# Side-chain replacements in a nanobody designed against Q12XB4

The target is the protein with UniProt accession Q12XB4.

Target sequence: MLDFVGLGLFDEKDISLKGLEKIHNADKVYVEFYTSILMGTDLEKMEMLYKKKITVLSREDVEQHAEDWLVDAKDSNVVFLTGGDTMVSTTHVDLRLRAADMGIKTTLIHGASIASAICGLSGLQNYRFGKSVTIPHPYVSNRGVRVVSQTPYDTIKNNIEAGLHTAVFLDIDKDKGYMTVNQAMEILLEVEGKLGEGVMVDRLAVGIARAGSPSPVVKADYIEALRDYYLGGPLHIVVIPAELHFVEAEALVKLAGAPEGILENID

Starting nanobody, numbered sequentially along the chain: EVQLVESGGGVVQPGGSLRLSCAASGFTVSSNYLYWYRQAAGIERELIASIWSGGSTNYVDSVKGRFTISRDNSENTMYLQMNSLRAEDTGLYYCARVKTYYDSSGYRKYYFDYWGQGTLVTVSS

All structures and binding outcomes described here are computed, and none has been measured.

Round 1. The nanobody receives S56Q in CDR2 and S105I in CDR3, and predicted binding remains equally poor. One small hydroxyl side chain becomes a longer amide and the other a branched hydrocarbon, but the nanobody cannot be placed reliably on the target before or after. The starting sequence remains the parent, the best design so far, on which the next replacements are made.

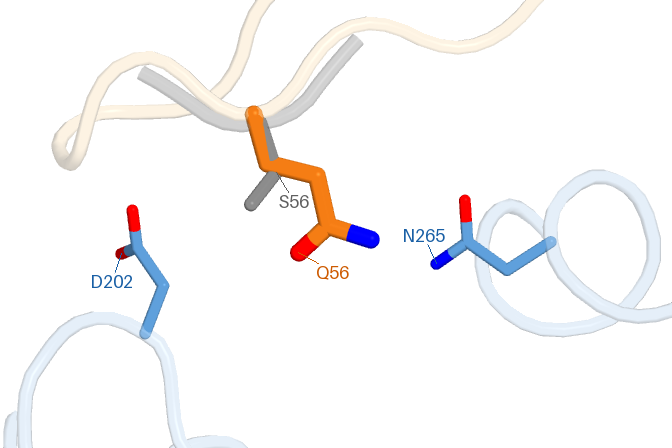
S56Q is shown with target D202 and N265, with the parent overlaid on the new pose, the old side chain gray, the new one orange and target residues blue. The close-ups each come from a single predicted structure, whose polar contacts are dashed; the text follows the consensus of the predictions, so the two can differ.

Round 2. W52Y and G54Y, both in CDR2, improve predicted binding. A well-defined complex now appears. Binder Y52 rests against target E186 and hydrogen-bonds to target R227, while binder Y54 hydrogen-bonds to target H137 and lies against target P138, Q183 and I187. Tyrosine plausibly suits this mixed surface because it combines a flat ring with a polar tip. The replacements cannot be credited separately, and both enter the parent.

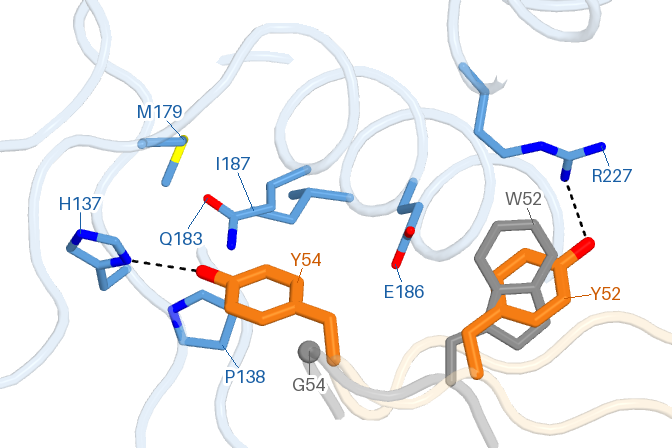
G54Y and W52Y are shown with target H137, P138, M179, Q183, E186, I187 and R227.

Round 3. With Y54G in CDR2 and K99T and Y110R in CDR3, predicted binding is reduced. The complex becomes uncertain. Glycine removes the ring beside target H137, and arginine replaces a tyrosine that both touches and hydrogen-bonds to target D228. Binder K99 has no stable contact to lose. Although arginine might seem a natural partner for aspartate, its effect cannot be separated from the others. The parent is kept.

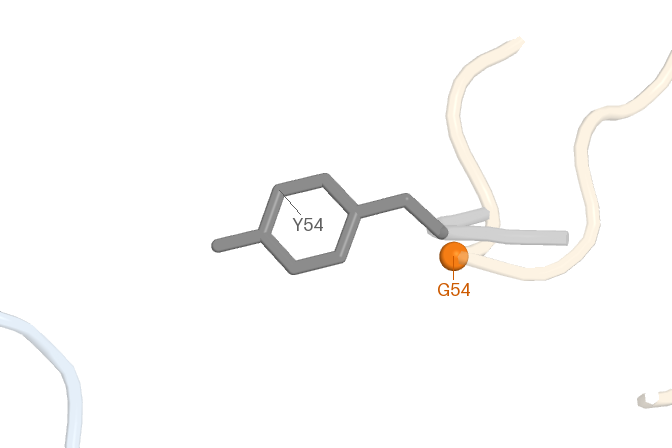
Y54G is shown with the parent overlaid on the new pose.

Round 4. Combining G55S and S56R in CDR2 with Y107Q and Y110V in CDR3 reduces predicted binding. In the parent, G55 grazes target R146, S56 hydrogen-bonds to target E186, and Y110 engages target D228. Binder Y107 hydrogen-bonds to target K219 and D221 while lying against target K219, A225 and Y229. The variant has no dependable placement, perhaps because so much is disturbed at once, and it is discarded.

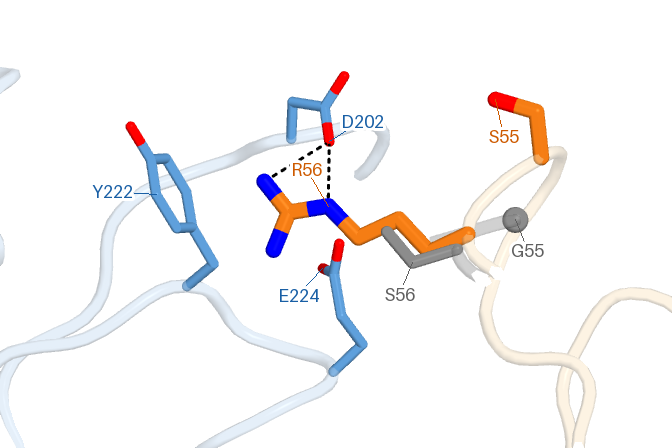
S56R and G55S are shown with target D202, Y222 and E224, with the parent overlaid on the new pose.

Round 5. The replacements are Y54G and N58Y in CDR2 and T100Y, Y101T and K109R in CDR3, and predicted binding is improved. Binder position 54 trades its tyrosine contacts for a backbone hydrogen bond to target R146. Binder N58 only brushes target R227, and none of the new residues at 58, 100, 101 or 109 holds a contact. Elsewhere, binder Y33 takes over from S56 in hydrogen-bonding to target E186, binder S56 settles against target E190, and binder R108 meets target N182. The gain may therefore be indirect, and it does not show that glycine is preferable at 54. All five replacements are carried forward.

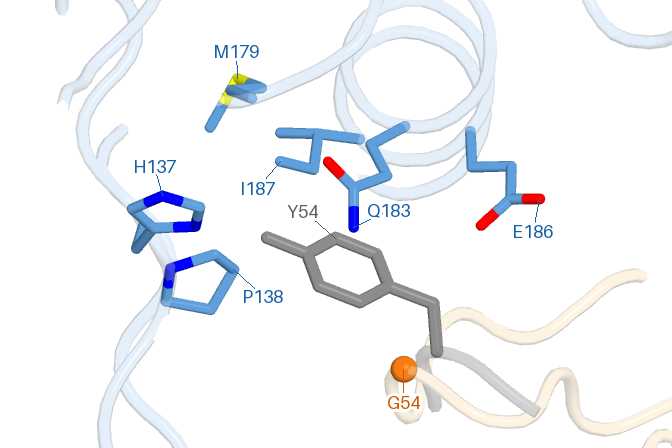
Y54G is shown with target H137, P138, M179, Q183, E186 and I187.

Round 6. Y107W alone, in CDR3, greatly reduces predicted binding. The nanobody no longer has a reliable position on the target. Tryptophan remains aromatic, but it lacks the hydroxyl that lets tyrosine accept a hydrogen bond from target K219 and donate one to target D221. Its larger ring may also fit poorly beside target A225 and Y229. The parent retains Y107.

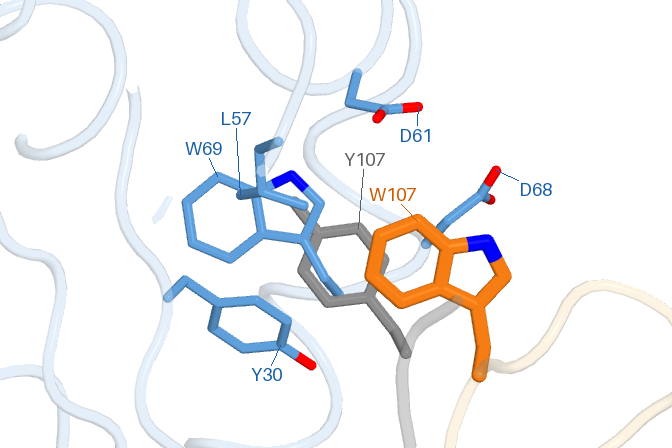
Y107W is shown with target Y30, L57, D61, D68 and W69, with the parent overlaid on the new pose.

Round 7. G54Y and Y58W in CDR2, together with Y114H in CDR3, leave predicted binding essentially unchanged. Binder Y54 recovers its contacts with target H137, P138, Q183 and I187, whereas positions 58 and 114 have no lasting contact before or after. Binder S56 lets go of target E190 and replaces binder Y33 as the hydrogen-bond partner of target E186. Gains and losses may cancel, and the parent stands.

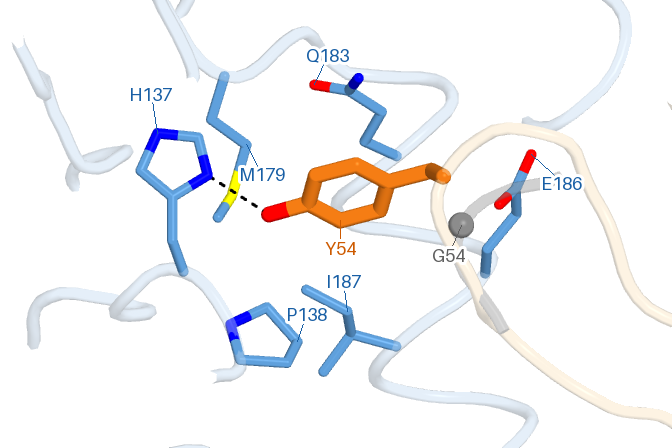
G54Y is shown with target H137, P138, M179, Q183, E186 and I187.

Round 8. After Y52H in CDR2 and R108N in CDR3, predicted binding is sharply reduced. No well-defined complex remains. Histidine is shorter than tyrosine and may be unable to rest on target E186 while reaching target R227. In the parent, R108 lies along target N182 and D228 and forms a backbone-to-backbone hydrogen bond with the latter. Asparagine could in principle keep that bond, but it offers less surface. Either replacement could be responsible, and neither is kept.

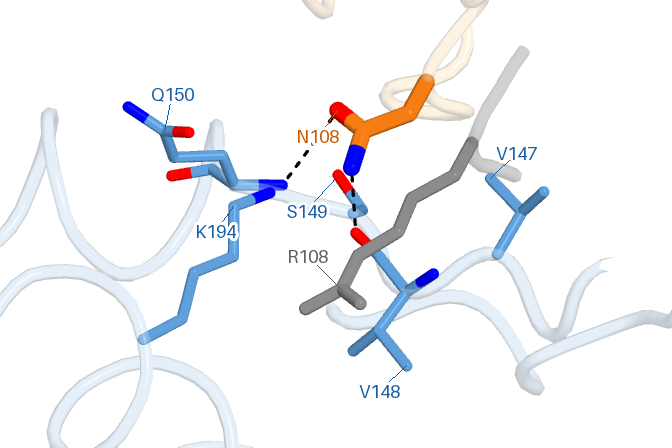
R108N is shown with target V147, V148, S149, Q150 and K194, with the parent overlaid on the new pose.

Round 9. G54Y and Y114H are tried with Y58 left in place, and predicted binding is greatly improved. Binder Y54 exchanges the glycine's backbone bond to target R146 for a hydrogen bond to target H137 and close contact with target H137, P138, Q183 and I187. Binder H114 makes no persistent contact. Binder Y58 now touches target L189 and hydrogen-bonds to the backbone of target E186, although E186 loses its bond to binder Y33 and its packing with binder S56. This variant differs from that of round 7 only at 58, so tyrosine is favored over tryptophan there, possibly because the bulkier ring cannot settle beside target L189. Both replacements join the parent.

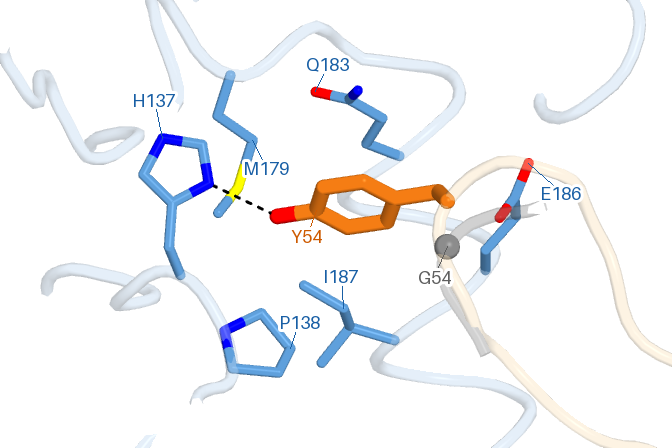
G54Y is shown among target H137, P138, M179, Q183, E186 and I187.

Round 10. S31Y in CDR1, with Y100S and H114S in CDR3, strongly reduces predicted binding. The placement becomes unreliable, yet none of the replaced residues consistently touches the target, so the contacts do not explain the result. The rings at binder positions 100 and 114 might help to shape CDR3. The parent is retained.

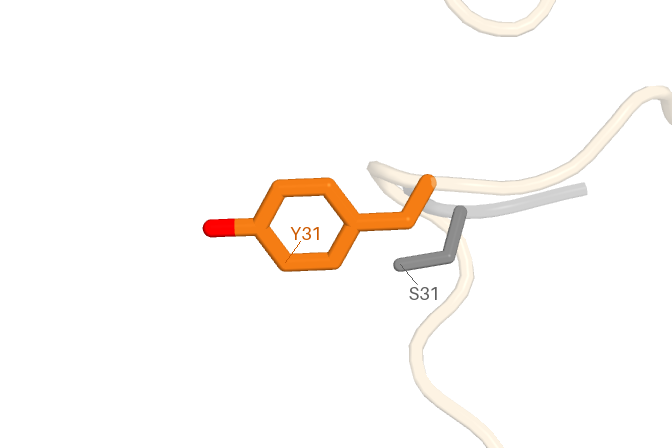
S31Y is shown with no target residue near enough to draw.

Round 11. With S50R in CDR2 and S105E and R109T in CDR3, predicted binding is greatly reduced. Binder S50 has no regular partner, but arginine there brings a positive charge close to target R227. Binder Y52 loses its packing against that residue, and binder Y58 loses its contacts with target E186 and L189. Position 105 only skims target Y229 with either side chain, and position 109 stays unengaged. Charge repulsion is a reasonable, though unproven, explanation. The variant is set aside.

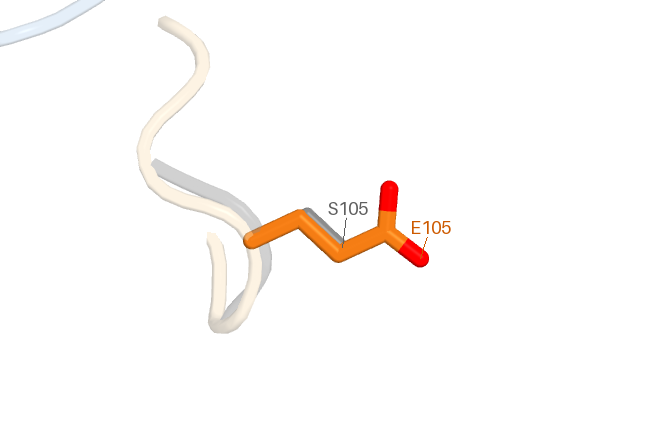
S105E is shown with no target residue near enough to draw.

Round 12. The CDR3 replacements K99T and R109T reduce predicted binding. Neither position holds a target contact before or after. Binder Y33 gains a hydrogen bond to target E186, and binder Y52 ceases to pack against target R227. Removing positive charge might weaken attraction to this largely acidic site or alter the loop, but the contacts give no clear cause. The parent keeps K99 and R109.

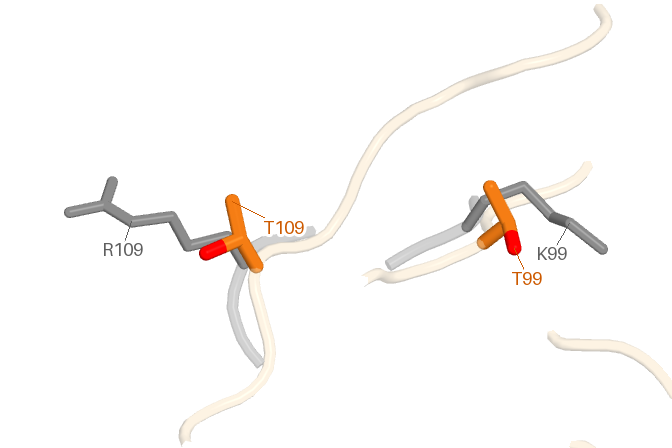
K99T and R109T are shown with no target residue near enough to draw.

Round 13. When Y102S is made alone in CDR3, predicted binding is severely reduced. Binder Y102 rests against target Y230, and with serine in its place the complex is no longer well defined. Serine keeps a hydroxyl but loses the ring and its reach, which suggests that aromatic packing matters here. Y102 stays in the parent.

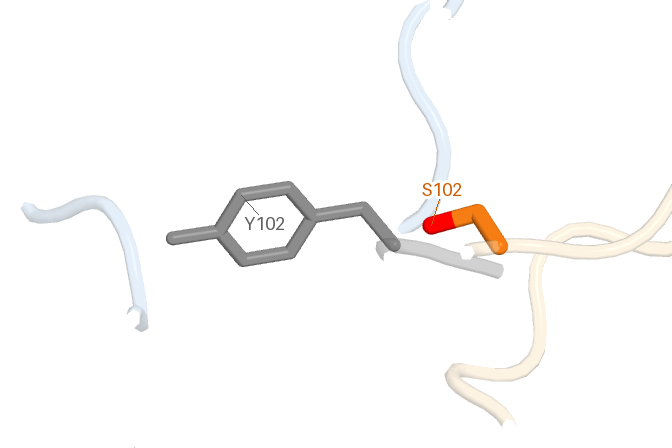
Y102S is shown with the parent overlaid on the new pose.

Round 14. The single CDR2 replacement Y58F improves predicted binding. Removing the hydroxyl gives up the hydrogen bond to the backbone of target E186, but the ring now lies against target E186 and E190 as well as L189. The backbone of binder T57 gains a hydrogen bond to target E190, while binder Y52 loses packing with target R227. A nonpolar ring probably sits more snugly on the leucine and the hydrocarbon parts of the glutamates. F58 is carried forward.

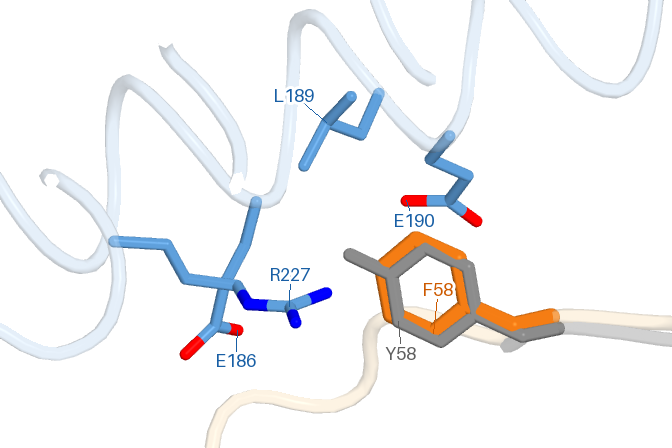
Y58F is shown with target E186, L189, E190 and R227.

Round 15. S31D in CDR1, F58Y in CDR2 and K99E in CDR3 together reduce predicted binding greatly. The restored tyrosine keeps none of phenylalanine's contacts with target E186, L189 and E190. Binder Y52, S56 and the T57 backbone lose hydrogen bonds to target R227, E186 and E190, respectively, although binder Y33 gains one to target E186. Positions 31 and 99 remain without stable contacts. Reversing round 14 probably contributes, and added negative charge may be unfavorable near an acidic surface. The parent stands.

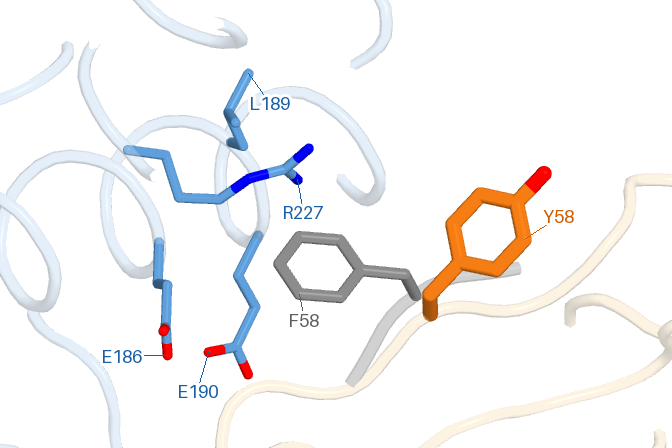
F58Y is shown with target E186, L189, E190 and R227.

Round 16. With S31D and N32Y in CDR1, predicted binding is about the same. Neither position engages the target in either form, and a new hydrogen bond from binder Y33 to target E186 brings no evident benefit. Aspartate is tolerated at 31 in this pairing, which makes F58Y and K99E the likelier causes of the loss in round 15. Neither CDR1 replacement is adopted.

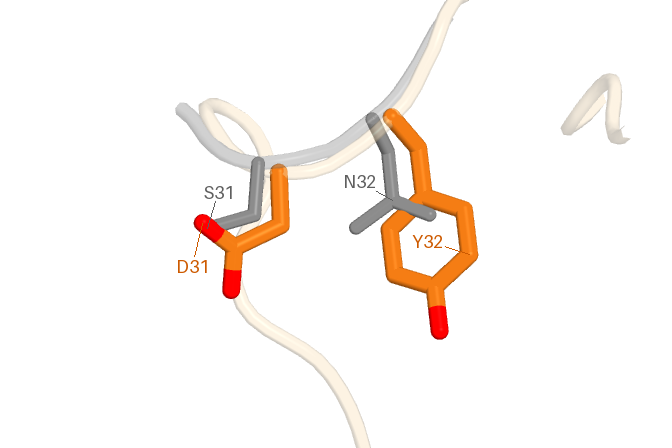
S31D and N32Y are shown with no target residue near enough to draw.

Round 17. T57Y in CDR2 leaves predicted binding practically unchanged. Threonine hydrogen-bonds to target E190 through both backbone and side chain. Tyrosine instead spreads across target R146, E190 and K194 and hydrogen-bonds to the last. Binder K64 gains a bond to the backbone of target G193, but binder Y52 loses its bond to target R227. The new contacts seem only to offset those lost, and the parent keeps T57.

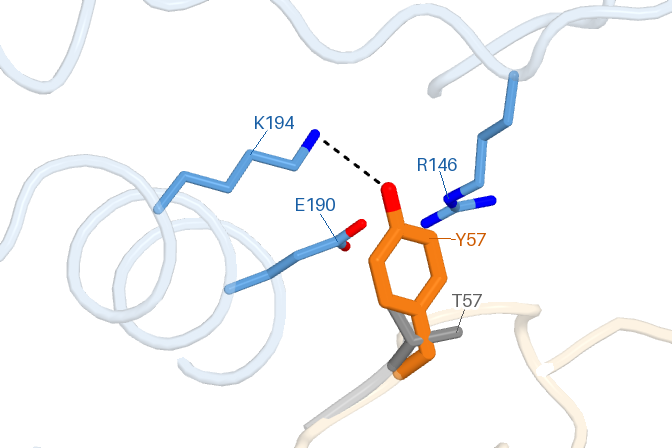
T57Y is shown with target R146, E190 and K194.

The best design is the parent established in round 14. Relative to the start it carries W52Y, G54Y, N58F, T100Y, Y101T, K109R and Y114H. Its predicted binding is greatly improved, and its interface is modelled with confidence.

Final nanobody: EVQLVESGGGVVQPGGSLRLSCAASGFTVSSNYLYWYRQAAGIERELIASIYSYGSTFYVDSVKGRFTISRDNSENTMYLQMNSLRAEDTGLYYCARVKYTYDSSGYRRYYFDHWGQGTLVTVSS

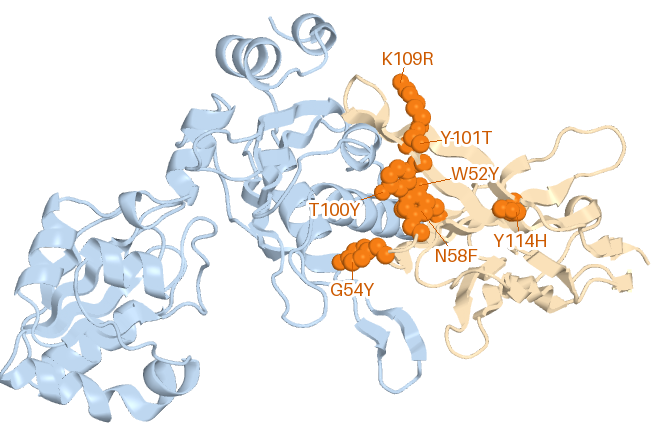
The final complex is shown with the target pale blue, the binder pale orange and the side chains that differ from the start as orange spheres.

Against this target, the predictions favor an interface carried by CDR2 and CDR3. In CDR2, they favor tyrosine at 52, spanning target E186 and R227, and at 54, reaching target H137 while covering P138, Q183 and I187. At 58 they prefer phenylalanine to tyrosine, and tyrosine to tryptophan, against the target helix around L189. The small binder residues G55, S56 and T57 supply hydrogen bonds to target R146, E186 and E190, with tyrosine also tolerated at 57.

In CDR3, single replacements give the clearest support for tyrosine at 102, against target Y230, and at 107, bonded to target K219 and D221. Binder G106 and R108 pair their backbones with target Y230 and D228, and binder Y110 also holds target D228. Keeping R108 and Y110 appears favorable, although they are replaced only in combinations.

The predictions argue against removing the ring at binder position 102 or enlarging those at 58 and 107 to tryptophan. More tentatively, they disfavor a positive charge at binder position 50, near target R227, and the loss of positive charge at binder positions 99 and 109. They also suggest caution with loop residues that have no direct target contact, since replacing these can still reduce predicted binding.